The starting design is a 92-residue minibinder that lies against a sortase from Vagococcus, using three helices and a long loop.

Starting binder: GGGDDDEDEEERRRIVPVRRRDRLRLGEIRNEEDLIEYYVDKFEIALEVALELGISLELILTRFEERFSDPRYANVRRALREKYEEFLRRNQ

Target: MSIPKINKQIKLYEEAEEPYISKGAGYEIPDRIMGKDNVVLAGHDYPELLEDLDQIEMGDKMFVLENNQVFMFEVNSIFKAEEKNVHDLKQIRENQKEPMLTVYTCFGGQNTPIRTVVQAKLVNQEMYQPDNQAMKELFSIKTN

Here is the predicted structure of the unmutated complex.
Amino acid sequence: MSIPKINKQIKLYEEAEEPYISKGAGYEIPDRIMGKDNVVLAGHDYPELLEDLDQIEMGDKMFVLENNQVFMFEVNSIFKAEEKNVHDLKQIRENQKEPMLTVYTCFGGQNTPIRTVVQAKLVNQEMYQPDNQAMKELFSIKTN
Amino acid sequence: GGGDDDEDEEERRRIVPVRRRDRLRLGEIRNEEDLIEYYVDKFEIALEVALELGISLELILTRFEERFSDPRYANVRRALREKYEEFLRRNQ
Repeated sequence: MSIPKINKQIKLYEEAEEPYISKGAGYEIPDRIMGKDNVVLAGHDYPELLEDLDQIEMGDKMFVLENNQVFMFEVNSIFKAEEKNVHDLKQIRENQKEPMLTVYTCFGGQNTPIRTVVQAKLVNQEMYQPDNQAMKELFSIKTN
Repeated sequence: GGGDDDEDEEERRRIVPVRRRDRLRLGEIRNEEDLIEYYVDKFEIALEVALELGISLELILTRFEERFSDPRYANVRRALREKYEEFLRRNQ
């Protein structure tokens, strides 16, 4: 996942559990398909990960590279919620009319009761092109 | 009213929409004064959110202080406590 506004490139894992979320972000809801479902990703608010997630603004872009596909999402909802409610809020948990990406993290440290939630709608999907320098830079991919 | 309307109103009470834009970013921190500014601003937002959601303000302070428990962050913790006491006076 790449979030240009905060200059972060974050690896995605199949589960939102340790040790994976110490290294990136993880799928919190199983069996959700990127570009089709409301995919929910959780991660830590570490400086190298999602600490600046609350700096994202409406209309900012978030990108996912998965299975040779580049997904572009546009932010359309940003809010704070209590940690215990993140797991049962319909806005976060349910599939919507359109494909969505939901990303959330702690606000103010791992043990705080507050989460920052960012939601975005799918606005483009295209094949990853290994010879495209802009795509490589977007995901911090190096050539050898 | 009806079921869907009640659920929507309950969910609106369980979130706090974010509209703020002008803050230091992590890459802009150059010294201790910037570090304090960055985290005191985040802390004040957390207190505002906690007030709206009915979360204990003392819990928010405790969690932020725990994050900065190392002795090298004593000035950060002092600034958090000062902001906390200011916030309480302002929101009695």

Every verdict on binding comes from a predicted interface score, and the structures too are computed rather than measured.

The binder's first helix rests on target Leu89, and its loop pairs backbone to backbone with target Ile78 and Lys80 before reaching acidic Glu51 and Asp52. The second helix covers target Phe107, while the third follows the target loop from Gly108 to Pro113. Each round mutates the incumbent, the best binder so far.

Q: What do L26Q, K42R and I55M do to the starting design?

A: Predicted affinity falls sharply. Binder Gln26 keeps target Pro47 but loses leucine's contacts with Glu51 and Asp52. Binder Arg42 adds salt bridges to target Asp52 and Asp54, and Met55 reaches target Ile114, yet these gains apparently cannot compensate.

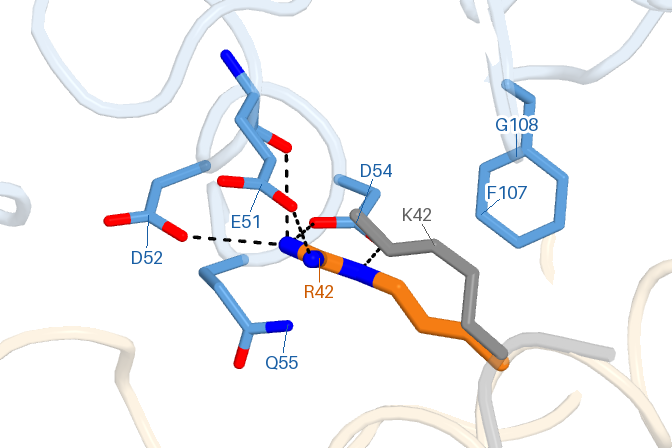
K42R is shown with the old side chain gray, the new one orange, and target residues including Glu51, Asp52 and Asp54 blue. Dashes in these pictures mark polar contacts in a single prediction; only those that persist from model to model count as bonds in the text.

Q: How about E11D with R63E?

A: The prediction is essentially unchanged, and the incumbent stays. The shorter Asp11 stops packing against target Lys90 but still bonds to its backbone. Binder Glu63 loses a hydrogen bond to target Asn111 while remaining against it and Thr112.

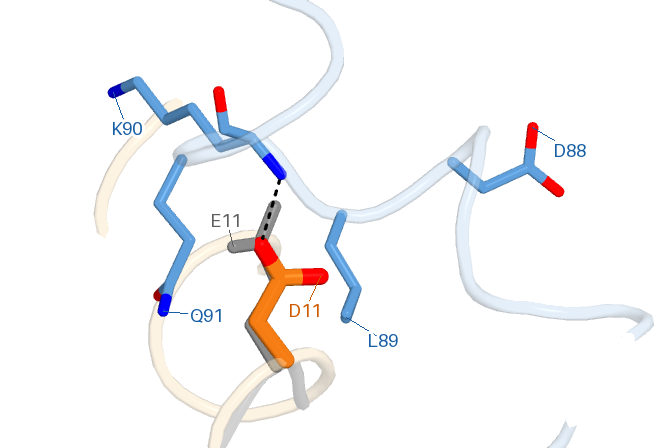
E11D is shown beside target Leu89 and Lys90.

Q: What follows from E11Y, L26P and A46M?

A: They are predicted to impair binding. Binder Tyr11 leaves target Leu89 and Lys90, and Met46 trades target Phe107 for Ile114. Binder Pro26, which has no backbone NH to donate, loses the hydrogen bond to target Asp52 and the packing against Pro47 and Glu51.

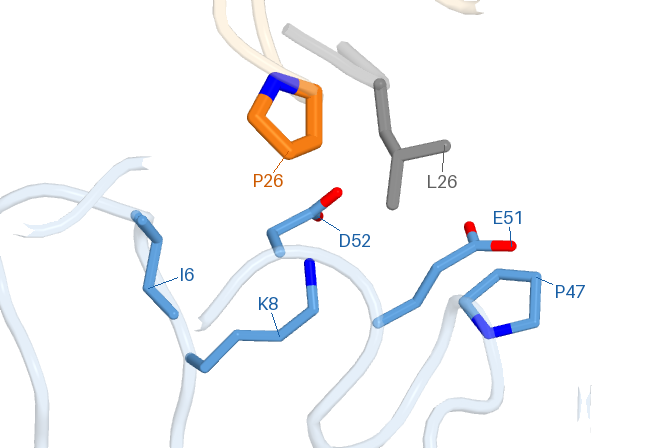
L26P is shown near target Pro47, Glu51 and Asp52.

Q: And L26R, Y39T and I55S?

A: The predicted effect is strongly negative. Binder Arg26 forms a salt bridge with target Glu51, but binder positions 39 and 42 lose their bonds to it. Binder Ser55 replaces packing against target Glu82 and Pro113 with a hydrogen bond to Glu82, perhaps a poor exchange where water competes.

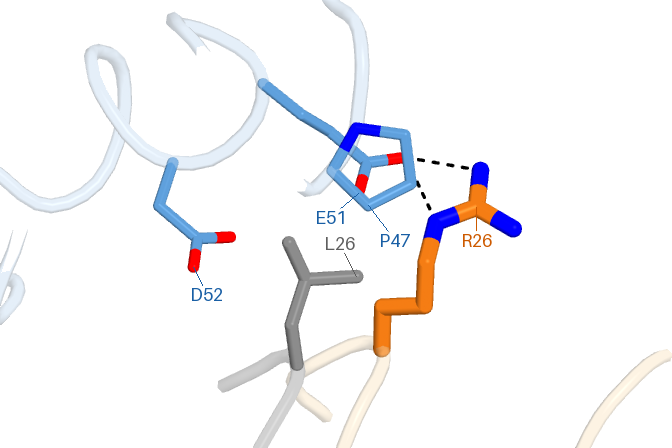
L26R appears with target Pro47, Glu51 and Asp52.

Q: Suppose the mutations are K42R, F64Y and R67K?

A: This variant is inferior by the score. Binder Arg42 pairs with target Asp54 instead of Glu51, Lys67 loses arginine's salt bridges to target Asp45 and Glu51, and Tyr64 stays on target Gly108. Keeping a charge need not keep its partners.

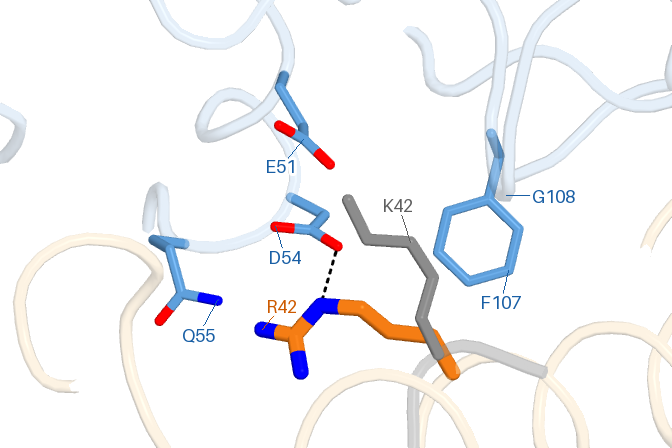
K42R appears with target Glu51, Asp54 and Phe107.

Q: Where do E11D and I55Y lead?

A: The design is less likely to bind, by the model. Binder Asp11 retains only target Leu89. Binder Tyr55 adds a hydrogen bond to target Glu82, but nearby packing on target Ala81 and Ile114 disappears. Since E11D is tolerated in an earlier combination, the bulky ring is the likelier cause.

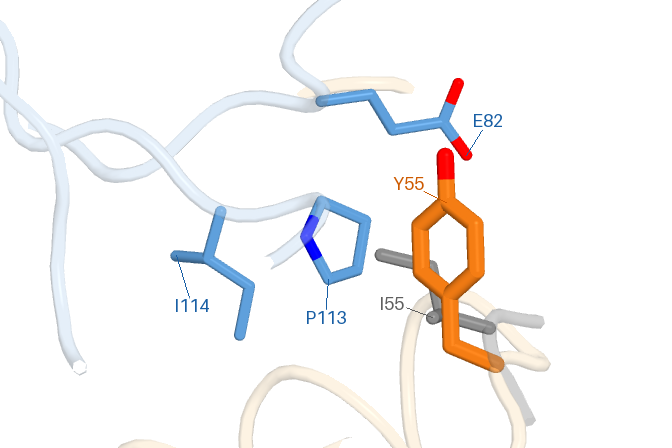
I55Y is shown beside target Glu82, Pro113 and Ile114.

Q: What happens with E7L, L26I and R67N?

A: Predicted affinity rises, and this becomes the incumbent. Binder Leu7 gives up the salt bridge to target Lys90, and Ile26 keeps target Pro47 and Glu51 but not Asp52. Binder Asn67 trades its salt bridges for a hydrogen bond to the backbone of target Gly108. A short amide may suit that loop, though no mutation is tested alone.

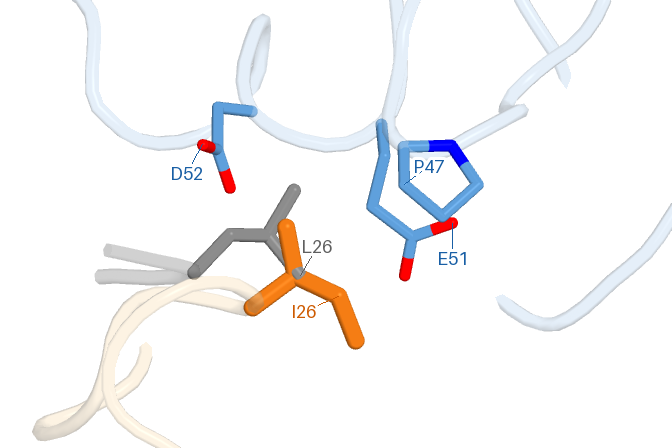
L26I is shown against target Pro47, Glu51 and Asp52.

Q: How do V18F, L24F and I45K fare?

A: They are predicted to impair binding severely, and the binder sits differently. Its Phe18 loses valine's backbone pairing with target Ile78 and packing on Phe79, possibly because the ring does not fit. Binder Phe24 loses a glancing contact with target Gln55, while Lys45 still meets target Phe107.

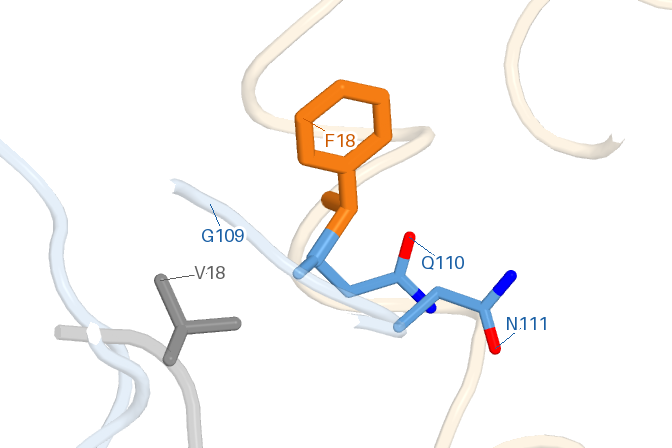
V18F is shown near target Gly109, Gln110 and Asn111, with the old binder laid onto the new pose.

Q: What of L7E, K42A and R63E?

A: The predicted effect is negative. Binder Glu7 regains its salt bridge to target Lys90, but Ala42 loses the incumbent's bridge to target Asp54 and hardly reaches Phe107. Binder Glu63 again drops its hydrogen bond to target Asn111. That loss is tolerated earlier, so suspicion falls on the missing lysine.

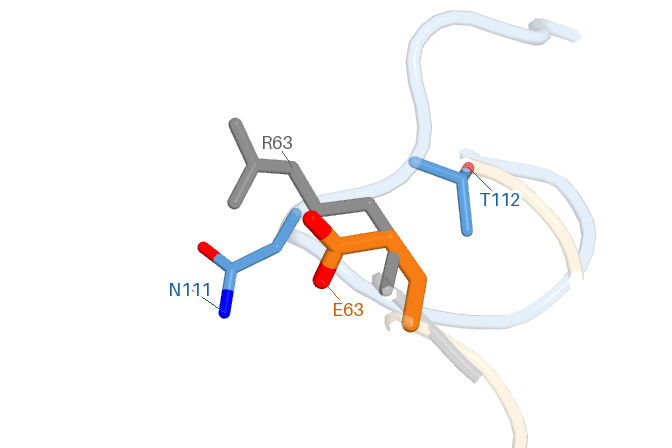
R63E appears beside target Asn111 and Thr112.

Q: What do E11G and P17S bring?

A: The model sees little difference, so neither is kept. Binder Gly11 loses target Leu89, Lys90 and Gln91, while Ser17, like proline, only grazes target Ile78 and Phe79. The glutamate's contacts seem dispensable.

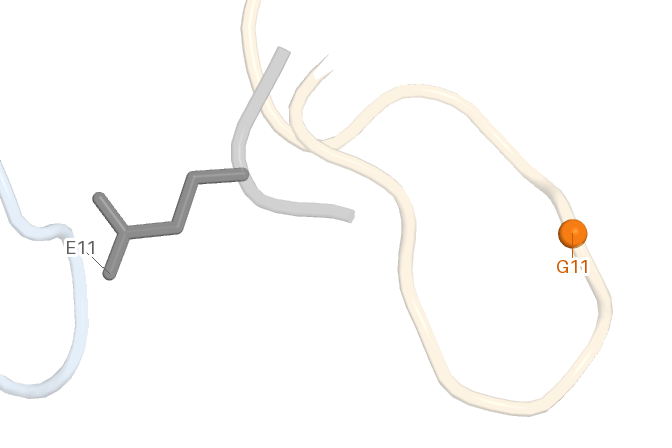
E11G is shown with the old binder laid onto the new pose and no target residue close enough to draw.

Q: And D4L, R14K and I29V?

A: The result is superior by the score, and all are carried forward. Binder Leu4 settles against target Ser77, Phe79 and Gln91, where aspartate has no lasting contact. Binder Lys14 keeps its packing but loses a hydrogen bond to target Asn85, and binder Val29 stays off the interface. The new hydrophobic contact is a plausible explanation.

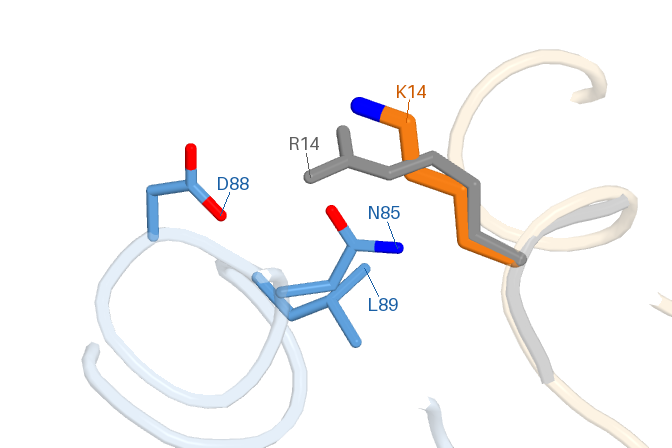
R14K is shown with target Asn85, Asp88 and Leu89.

Q: What comes of L35R and F43V?

A: The pair is predicted to improve binding and joins the incumbent. Neither position steadily touches the target before or after, so their contacts do not explain it. Elsewhere, binder Arg20 gains a salt bridge to target Glu57, and binder Arg63 and Asn67 gain hydrogen bonds to target Asn111.

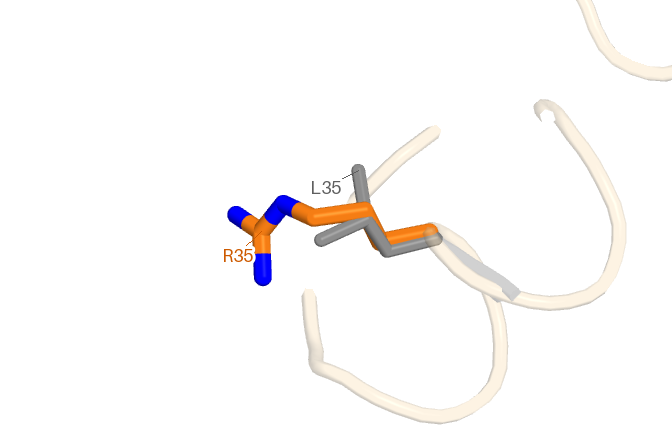
L35R is shown with no target residue near enough to draw.

Q: How does the design respond to I15V, L24R and F64T?

A: Predicted affinity falls. Binder Val15 still meets target Phe79, but Arg24 loses its backbone hydrogen bond to target Gln55. The small Thr64 only brushes target Gly108 and Thr112, which phenylalanine covers.

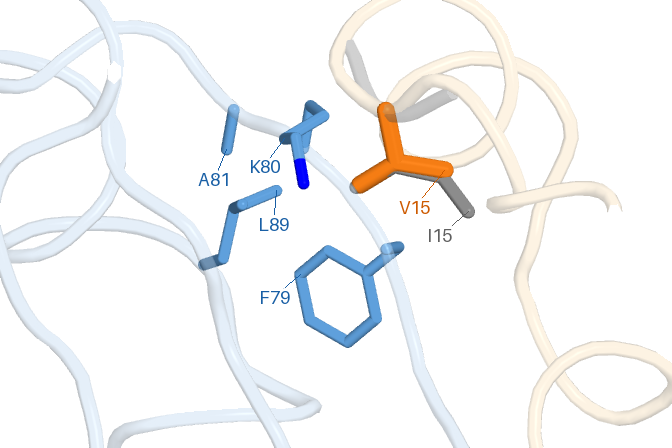
I15V appears near target Phe79, Lys80 and Leu89.

Q: What about L7F, E11Q and N67D?

A: Binding becomes less likely, by the model. Binder Phe7 adds contact with target Phe79, but Leu4 loses target Ser77 and Gln91, and Gln11 keeps only target Leu89. Binder Asp67 loses the hydrogen bonds to target Gly108 and Asn111, perhaps because a carboxylate cannot donate them.

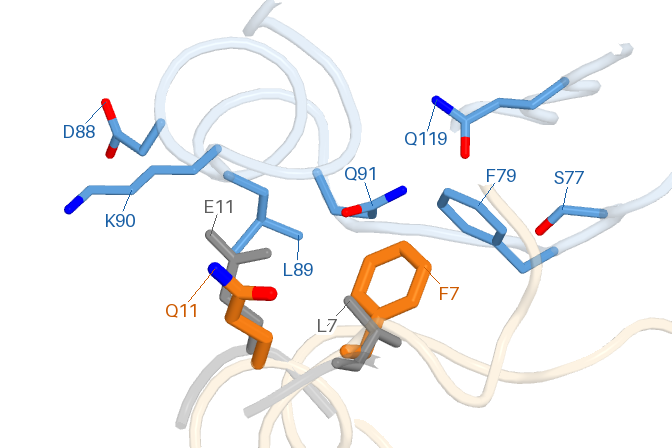
E11Q and L7F are shown with target Phe79, Leu89, Lys90 and Gln91.

Q: Suppose a round makes E11R, R20Q and E66K?

A: The variant is inferior by the score. Binder Arg11 and Leu4 both disengage, and Lys66 loses the hydrogen bond to target Asn111. Binder Gln20 exchanges its salt bridge with target Glu57 for packing there and a hydrogen bond to the backbone of target Ile56.

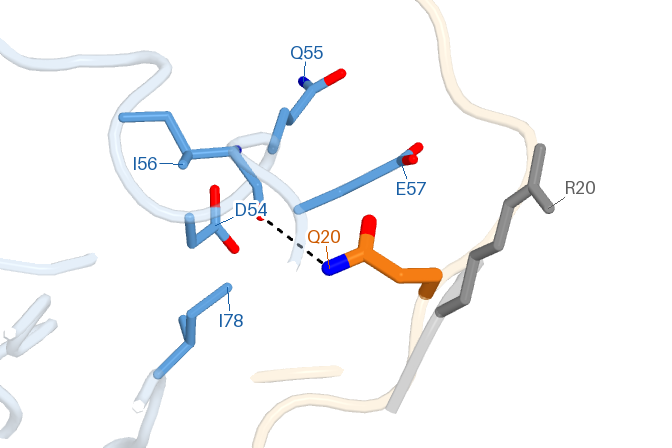
R20Q is shown beside target Ile56 and Glu57.

Q: What do R23L and F64K do?

A: The predicted effect is strongly negative. The model cannot place the binder reliably, so the new contacts are unknown. Leucine cannot reproduce the salt bridge from binder Arg23 to target Asp54, and lysine puts a charge where a ring covers target Gly108 and Thr112. Either could be responsible.

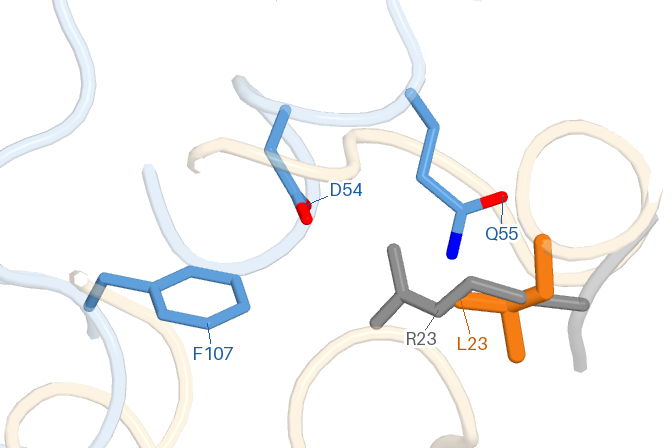
R23L is shown near target Asp54, Gln55 and Phe107, with the variant laid onto the earlier design's pose.

The best design overall carries D4L, E7L, R14K, L26I, I29V, L35R, F43V and R67N. It is far superior to the start by the score, and its interface is predicted with confidence.

Final binder: GGGLDDLDEEERRKIVPVRRRDRLRIGEVRNEEDRIEYYVDKVEIALEVALELGISLELILTRFEENFSDPRYANVRRALREKYEEFLRRNQ

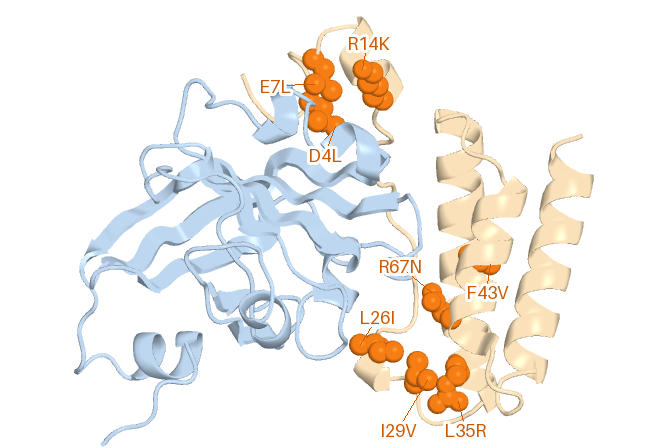
The final complex is shown with the target pale blue, the binder pale orange, and side chains that differ from the start as orange spheres.

Because the mutations come in groups, what this target wants at any one position is an inference. The predictions favor aliphatic side chains at several binder positions: Leu4 on target Phe79, Val18 along the target strand at Ile78, isoleucine or leucine at 26 against target Pro47, and Ile55 on target Pro113. They also favor binder Phe64 over target Gly108 and Thr112, with Lys42, Ile45 and Ala46 gathered around target Phe107.

Among polar contacts, they favor positive binder residues at 20, 23 and 42 facing target Glu57, Asp54 and Glu51, and hydrogen bonds from binder Glu66 and Asn67 to the target loop around Asn111. Binder positions 11 and 63 appear more forgiving. The changes to avoid, by the model, are a large ring at 18, glutamine, arginine or proline at 26, aspartate at 67, and replacements for Lys42, Ile55 or Phe64, where even similar side chains appear only in inferior designs.